Design review of an antibody Fv against the Arabidopsis 26.5 kDa heat shock protein

The target was the small heat shock protein domain of the mitochondrial 26.5 kDa heat shock protein from Arabidopsis thaliana. The site combined hydrophobic strands, acidic side chains around them and a partly helical N-terminal segment.

Target sequence: IFDNFNVNPFQLMGQVKEQDDCYKLRYEVPGLTKEDVKITVNDGILTIKGDHKAEEEKGSPEEDEYWSSKSYGYYNTSLSLPDDAKVEDIKAELKNGVLNLVIPRTEKPKKNVQEISVE

Starting design: VH: QVQLVQSGAEVKKPGSSVKVSCKASGGSLSGYGINWVRQAPGQGLEWMGGIYVRRDTTNYAQKFQGRVTITADKSTSTAYMELSSLRSEDTAVYYCARTLPFLIINGYVFSVWGQGTTVTVSS VL: QSVLTQPPSASGTPGQRVTISCSGSSSNIGAGGVNWYQQLPGTAPKLLIYDNRFRHSGVPDRFSGSKSGTSASLAISGLQSEDEADYYCAAADSNTGEAVFGGGIKLTVL

Structure prediction before any mutation:
């Protein structure tokens, strides 16, 4: 059974790029600050949780331009890491409502190949 | 660039079984979902089942439960799909597909596809 | 019968914008992301869009996706002759745990 069969309607959705030396994850998380986001890795599972509460009220109920809103952002996404992910070197940055993660990959084992010079 | 290379075309009699292989070239199956999707002539895509190779867990479409077996061999980077009790309506092209890394979203985002294996079931 | 519903065909002229629809239910499109695949004649499917709106690597930005409720759309702007293909929507079904496809839509470029 795949982890994503139990889809939470508040899961974070994002872009994934697989590069030779890393994986890059990009999530749009408008309104979240870095204090609102927790990123953990346990047993090969990367978990990204975001909790954002915003309450806004503009004007008064008697005015034509009255509005009020309550915004609750609860994001919970869990990802099974590939075996070549360097967990200890994961970097995360939140800027301008975008969470970027860079997950370095382990290098392939190099064979001991010796080049013999031709004279 | 990972490529999925499947075994060659098969002609089978009703009641027999077929086992199709799917080998990753230039990449790995570990940490990914490997899924099997078939397409009968002139028809649409039909998911049969998949395996998450890292944990060796399978999920099968109810339609094929009891007839399909999906396995993987990490050491050879090869996945297999075996379909038993073949009927004429099993005539189709069988594709293997690898998910995006991380099994993100719903776990069924098929980013790399094999070339397909034609299985013909006839007397 | 496919779980997700697509019209059987659509057409457009070069340079135009075409929208391809996909209808599902609360247990599939309503519960999770929609993926889109392009299948050229005689070839394997190719991932275009995943999780409603994200383009896969190498897919031109004239392809875009969206979702509203239990319906999804693939839009192709600046239609080109090479866009003539079958297009499939796909999703996971939260009740069955299965991947589900639309029946496919044949796009003809006139």
């Amino acid at each position: 059974i795949f982890d994503n069969f139990n889809v939470n309607p508040f899961q974070l959705m994002g872009q994934v790029k697989e590069q030779d030396d890393c994986y890059k994850l990009r999530y749009e998380v408008p309104g979240l600050t870095k204090e609102d986001v927790k990123i953990t890795v346990n047993d090969g599972i990367l978990t990204i949780k975001g909790d954002h509460k915003a309450e806004e009220e503009k004007g008064s109920p008697e005015e034509d331009e009255y509005w009020s809103s309550k915004s609750y952002g609860y994001y919970n996404t869990s990802l099974s890491l590939p075996d070549d992910a360097k967990v200890e070197d994961i970097k995360a940055e939140l800027k301008n409502g975008v969470l970027n993660l860079v997950i370095p990959r382990t290098e392939k084992p190099k064979k001991n190949v010796q080049e013999i010079s031709v004279e | 660039q990972v490529q999925l290379v499947q075994s060659g075309a098969e002609v089978k009699k009703p009641g027999s079984s077929v086992k199709v292989s799917c080998k990753a070239s230039g990449g790995s199956l570990s940490g990914y979902g490997i899924n099997w999707v078939r397409q009968a002539p002139g028809q649409g895509l039909e998911w049969m089942g998949g395996i998450y190779v890292r944990r060796d867990t399978t999920n099968y479409a109810q339609k094929f439960q009891g007839r399909v077996t999906i396995t993987a061999d990490k050491s050879t980077s090869t996945a297999y799909m075996e379909l038993s009790s073949l009927r004429s309506e099993d005539t189709a092209v069988y594709y293997c597909a690898r998910t995006l890394p991380f099994l993100i979203i719903n776990g069924y985002v098929f980013s790399v596809w094999g070339q397909g294996t034609t299985v013909t079931v006839s007397s | 019968q496919s779980v997700l519903t697509q019209p059987p065909s659509a057409s457009g002229t070069p340079g135009q914008r075409v929208t391809i629809s996909c209808s599902g239910s609360s247990s599939n499109i309503g519960a999770g992301g929609v993926n889109w695949y392009q299948q050229l004649p005689g070839t394997a499917p190719k991932l275009l869009i995943y999780d409603n709106r994200f383009r896969h690597s190498g897919v031109p930005d004239r392809f875009s996706g969206s979702k509203s409720g239990t319906s999804a759309s693939l839009a192709i702007s600046g239609l080109q002759s090479e866009d003539e293909a079958d297009y499939y929507c796909a999703a996971a079904d939260s009740n069955t745990g299965e991947a589900v496809f639309g029946g496919g839509i044949k796009l003809t470029v006139l």

Every structure and outcome here was predicted, and no binding measurements were involved. Binder residues are marked HC (heavy chain) or LC (light chain), and unmarked residues are the target's. Numbering is sequential along each chain.

In the starting model, HC Phe102 of CDR-H3 lay among Val16, Tyr23, Leu25, Leu79, Leu81, Pro82 and Ile103, its backbone hydrogen-bonded to that of Ser80. Salt bridges included HC Arg54 with Asp83 and LC Arg53 with Glu28. Each variant was made from the working design, meaning the best up to that point.

Variant 1. HC Y52L+I105P was computed to be flat for binding against the starting design and was not kept. HC Leu52 traded the tyrosine's hydrogen bond to Ser80 for contact with Phe5, and HC Pro105 settled against Gln11. The pose shifted, drawing HC Phe102 off Val16, Tyr23 and Leu25, so gains and losses may have cancelled.

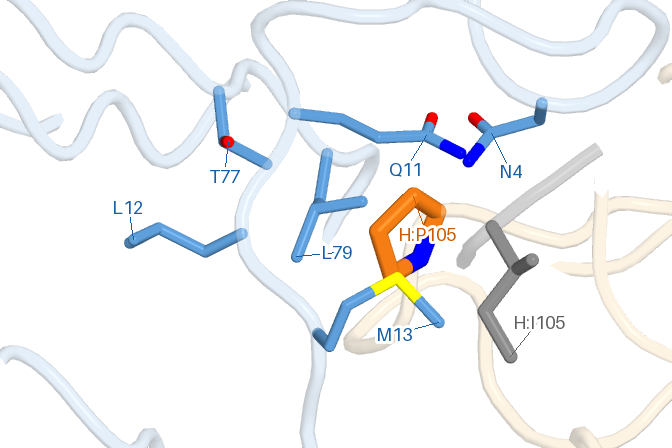
HC I105P near Asn4, Gln11 and Leu79, with the old side chain gray, the new one orange and target residues blue. These views use one predicted model apiece and draw its polar contacts as dashes; some don't hold up in repeat predictions, and the text doesn't count them.

Variant 2. Versus the working design, HC Y32M was predicted to bind worse. The tyrosine had only grazed Glu18 and Tyr23, and the variant could not be placed reliably, so the contacts did not explain the loss. The ring may have supported the shape of CDR-H1.

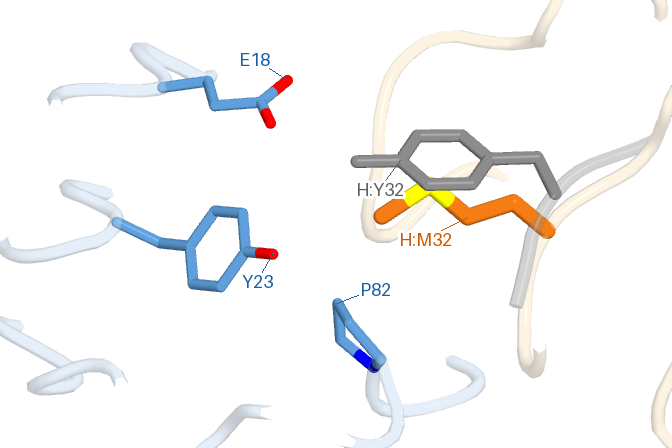
HC Y32M with Glu18, Tyr23 and Pro82.

Variant 3. The HC S30K+I104N variant was expected to bind about as strongly as the working design and was set aside. HC Lys30 rested against Asp83 without the serine's hydrogen bond. HC Asn104 gave up the isoleucine's hydrophobic contact with Val16. In the shifted pose, a new hydrogen bond from HC Arg54 to the Gly44 backbone may have compensated.

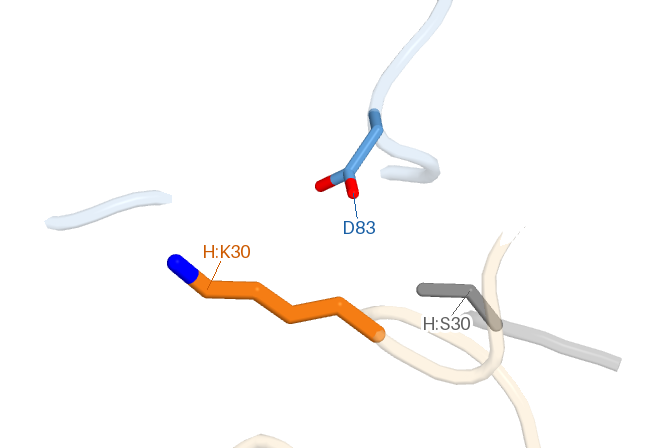
HC S30K beside Asp83.

Variant 4. Computationally, the binder carrying HC F102I compared unfavorably with the working design. No dependable pose emerged. A shorter, branched side chain probably could not fill the space that the ring had occupied among Val16, Leu25, Leu79 and their hydrophobic neighbors.

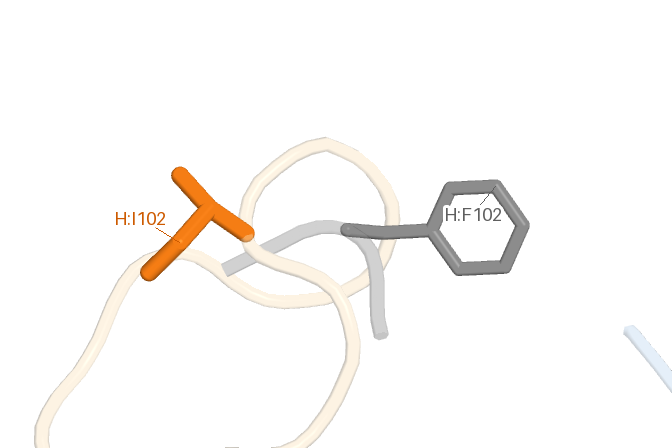
HC F102I, with the old binder overlaid on the new pose.

Variant 5. HC G33S + LC F54N left computed binding about level, and the working design stood. HC Ser33 reached Phe5, where glycine had made no lasting contact. LC Asn54 lost the ring's contacts with Met13, Gly14 and Gln15 and merely brushed Lys17. The pose moved, and new hydrogen bonds to Lys108 may have offset that loss.

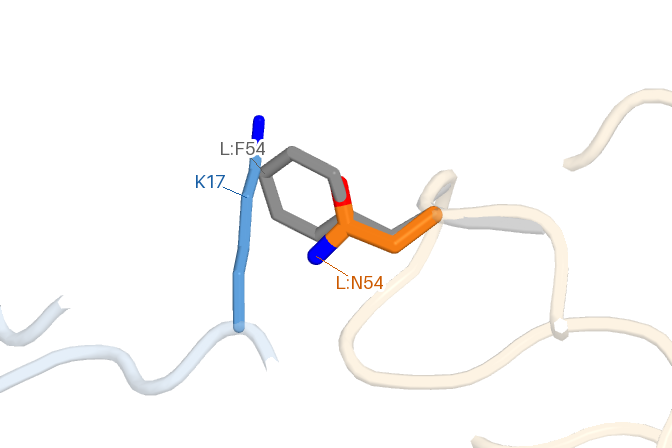
LC F54N near Lys17, with the old binder overlaid on the new pose.

Variant 6. Against the working design, HC I105P+G107R was predicted to bind better and was carried forward. The contacts gave no clear reason: in the shifted pose, HC Pro105 lost the isoleucine's faint contacts with Asn4 and Gln11, and HC Arg107 only skimmed Gly14. Adding proline and removing glycine could both have stiffened CDR-H3, but neither mutation was tested alone.

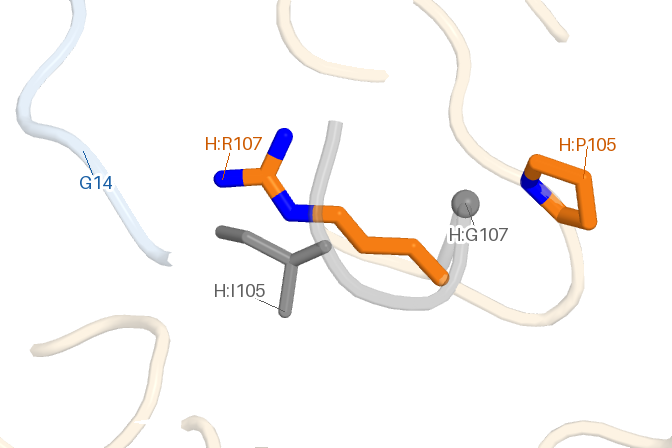
HC I105P+G107R near Gly14, with the old binder overlaid on the new pose.

Variant 7. The HC P101N variant was expected to bind far less strongly than the working design. The proline had lain against Val16, Glu18 and Tyr23, while the asparagine variant gave no trustworthy pose. A flexible, polar replacement probably cost both nonpolar contact and backbone restraint next to HC Phe102.

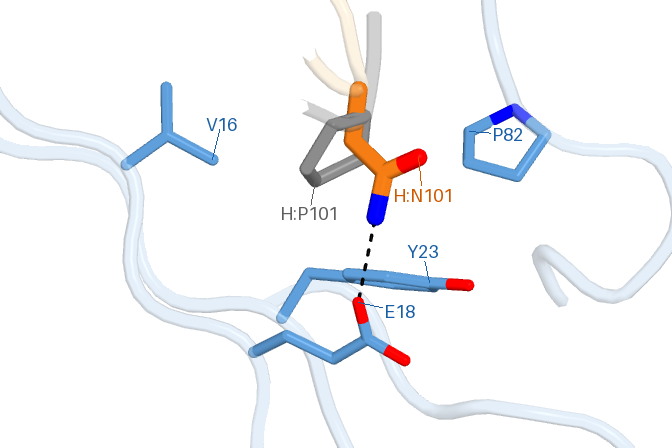
HC P101N with Val16, Glu18, Tyr23 and Pro82.

Variant 8. In the models, the binder carrying HC Y52L+I104P compared favorably with the working design and replaced it. HC Leu52 relinquished Ser80, while HC Pro104 kept the isoleucine's contact with Leu79 and added Thr77. The pose shifted, and the HC Phe102 backbone gained a hydrogen bond to Tyr27. The proline may have fitted the loop to the strand, although its share was not isolated.

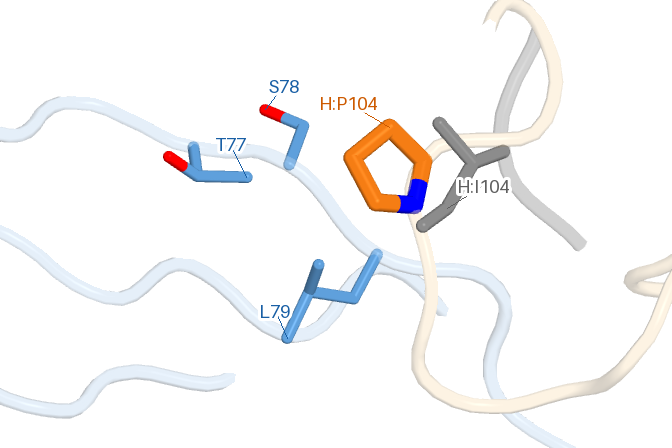
HC I104P beside Thr77, Ser78 and Leu79.

Variant 9. HC S30H + LC R53N was computed to be strongly negative for binding relative to the working design. HC His30 met Ile45 in a different pose, where serine had lightly touched Leu81 and Asp83. Neutral LC Asn53 lost the salt bridge to Glu28, a plausible cost that could not be separated from the histidine's effect.

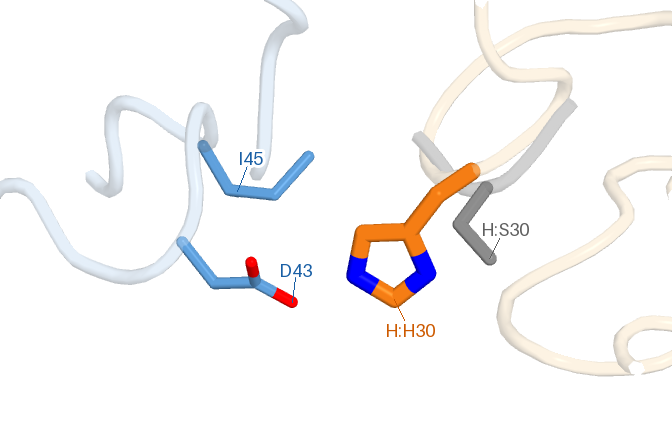
HC S30H near Asp43 and Ile45, with the old binder overlaid on the new pose.

Variant 10. Versus the working design, HC G31N + LC G33D was predicted to bind far worse. HC Asn31 made more contact than glycine had, meeting Ile45 and Ser80 and hydrogen-bonding to the Asp43 backbone. LC Asp33 brought a charge near hydrophobic Met13. As the pose shifted, HC Ser28 lost Asp83 and LC Tyr50 lost Gln15. Either position may have needed glycine's small size or flexibility.

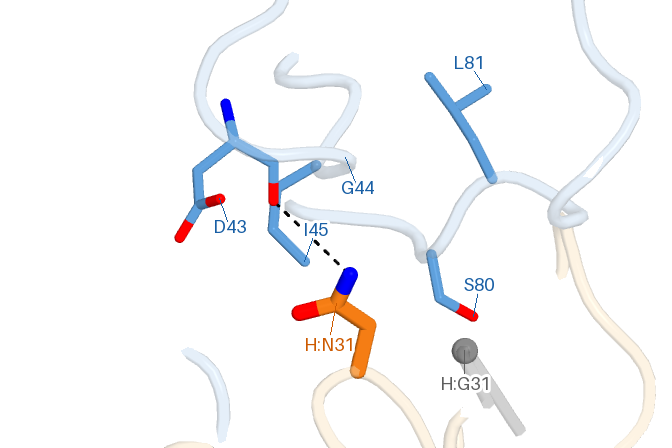
HC G31N with Asp43, Ile45 and Ser80.

Variant 11. The HC L103T variant was expected to bind more strongly and became the working design. Leucine had contacted Gly14 and Val16, whereas threonine lay against Met13. HC Asn106 also reached Asn6, and LC Tyr50 reached Met13. The smaller side chain may have let neighboring residues sit closer to the target.

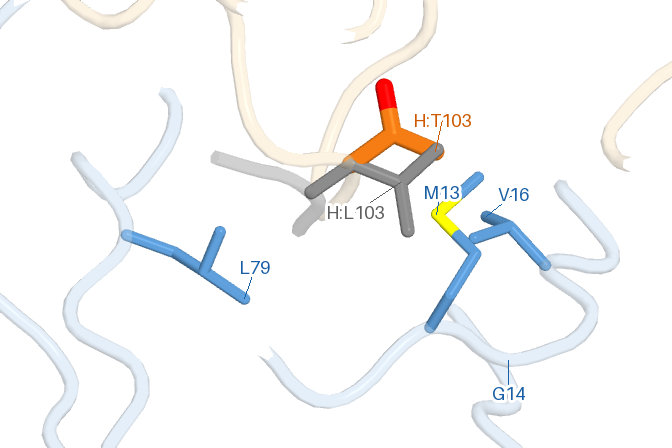
HC L103T with Met13, Gly14, Val16 and Leu79.

Variant 12. Computationally, the binder carrying HC R55F + LC D51W slightly outperformed the working design and was retained. HC Phe55 pressed against Phe5 and Ile45, where arginine had by then made only glancing contacts. LC Trp51 kept the aspartate's contact with Met13 and added Leu12. Both put rings in place of charges beside hydrophobic residues, which may explain the small joint gain.

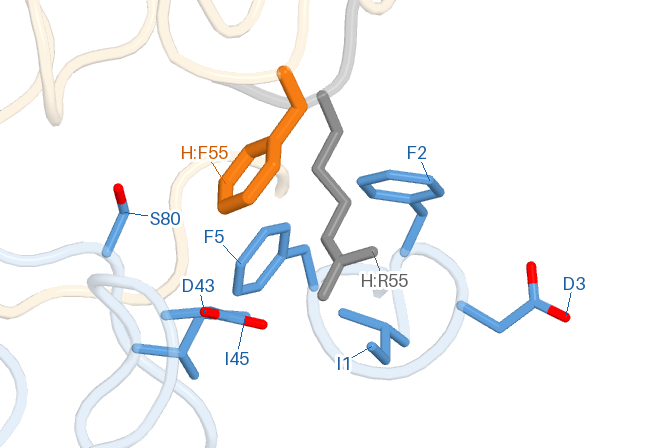
HC R55F with Phe5, Asp43 and Ile45.

Variant 13. HC F55S was computed to be slightly negative for binding against the working design. Serine left Phe5 and Ile45 and scarcely reached Asn4. Neighboring HC Arg54 also lost its bonds to Asp83 and the Leu81 backbone, so the cost may have been partly indirect.

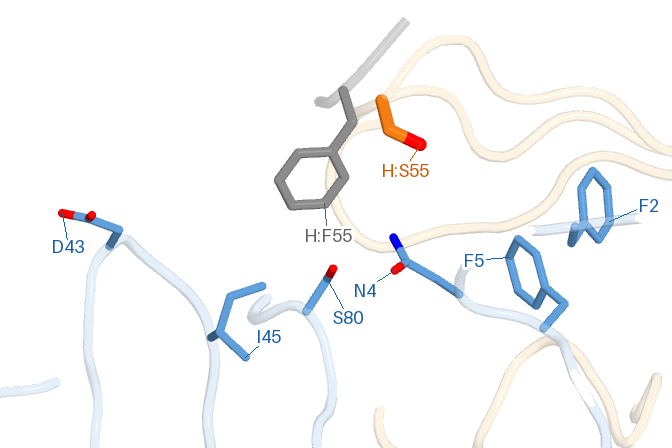
HC F55S with Asn4, Phe5 and Ile45.

Variant 14. Against the working design, HC S30Y+P101V was predicted to bind far worse. HC Tyr30 leaned on Asp83, which serine had only grazed, and HC Val101 added Val16, Leu79 and Pro82 to the proline's Tyr23 contact. However, the pose shifted and HC Arg54 lost its salt bridge. Lost proline rigidity would fit variant 7, though the bulky tyrosine may also have contributed.

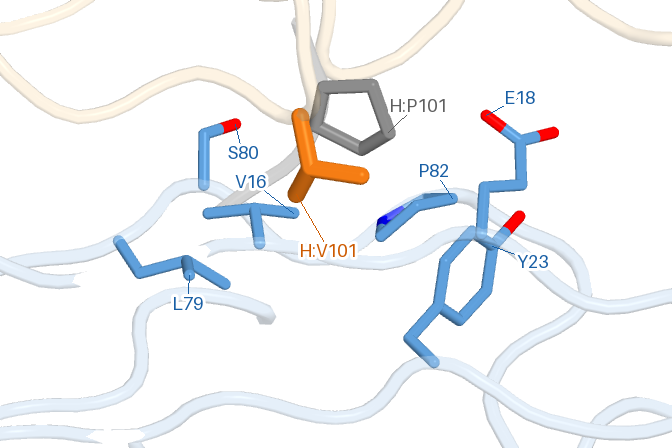
HC P101V with Val16, Tyr23, Leu79 and Pro82.

Variant 15. The HC F55N variant was expected to bind about as strongly as the working design and was not adopted. In a shifted pose, asparagine exchanged the contacts with Phe5 and Ile45 for a hydrogen bond to the Asp3 backbone. That bond, which serine had not made, may have made up for the ring.

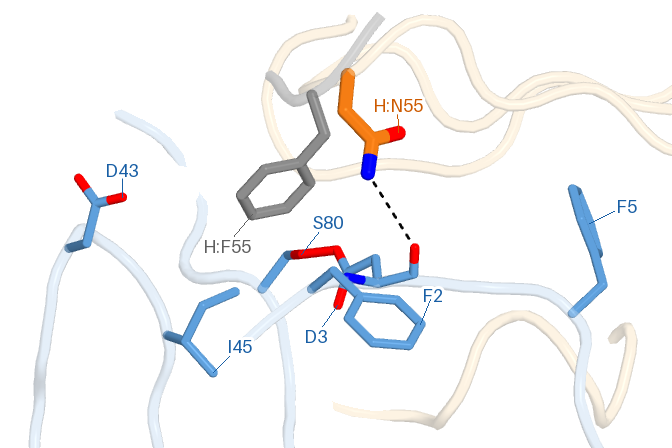
HC F55N with Asp3, Phe5 and Ile45.

Variant 16. In the models, the binder carrying HC S28A + LC F54N compared unfavorably with the working design. HC Ala28 lacked a hydroxyl and lost the hydrogen bond to Asp83. LC Asn54 kept Gln15 and bonded to the Gly14 backbone, but lost Met13. LC F54N had been tolerated in variant 5, with another partner and background, so the cause remained unresolved.

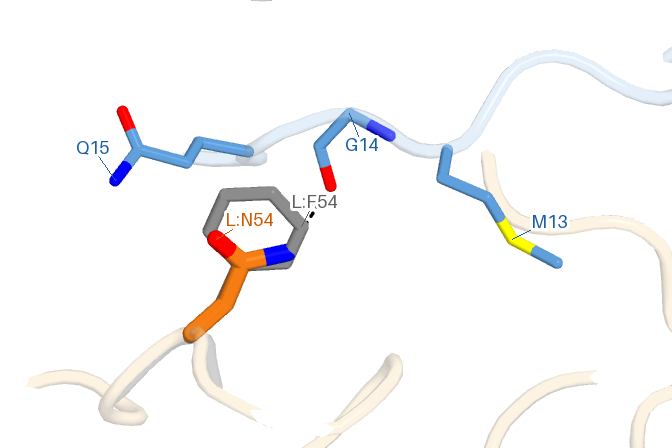
LC F54N with Met13, Gly14 and Gln15.

The best design was variant 12, which carried HC Y52L+R55F+L103T+I104P+I105P+G107R and LC D51W. It was predicted to bind far better than the start, with a confidently modelled interface.

Final design: VH: QVQLVQSGAEVKKPGSSVKVSCKASGGSLSGYGINWVRQAPGQGLEWMGGILVRFDTTNYAQKFQGRVTITADKSTSTAYMELSSLRSEDTAVYYCARTLPFTPPNRYVFSVWGQGTTVTVSS VL: QSVLTQPPSASGTPGQRVTISCSGSSSNIGAGGVNWYQQLPGTAPKLLIYWNRFRHSGVPDRFSGSKSGTSASLAISGLQSEDEADYYCAAADSNTGEAVFGGGIKLTVL

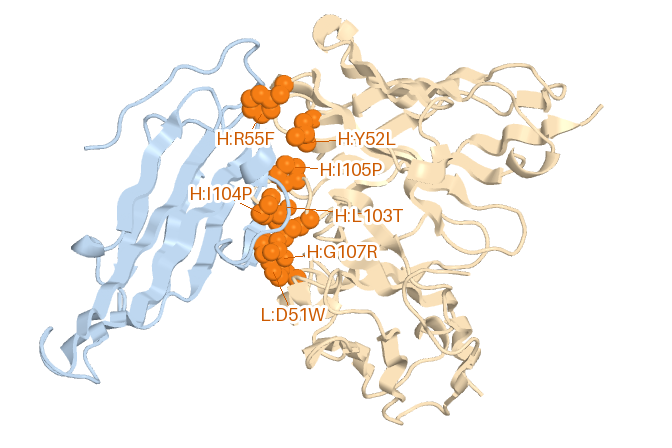
The whole final complex, with the target pale blue, the binder pale orange and side chains that differ from the start as orange spheres.

Overall, the predictions favored an aromatic ring at HC 102, set among Val16, Tyr23, Leu25 and Leu79, with proline beside it at HC 101. The preferred loop continued with threonine at HC 103 and, on evidence from paired mutations, prolines at HC 104 and 105 and arginine at HC 107. In the final model, that arginine hydrogen-bonded to Gln11 and the Asn8 backbone.

Around this core, the favored design met Asp83 with HC Ser28 and HC Arg54, and Glu28 with LC Arg53. LC Trp51 and LC Phe54 covered Leu12 through Gln15, while HC Leu52 and HC Phe55 covered Phe5, although asparagine served about as well at HC 55. The predictions argued most directly against the replacements tried at HC Tyr32, HC Pro101 and HC Phe102. Paired mutations also counselled against rings at HC 30, losing LC Arg53, or replacing HC Gly31 and LC Gly33, even where new contacts appeared.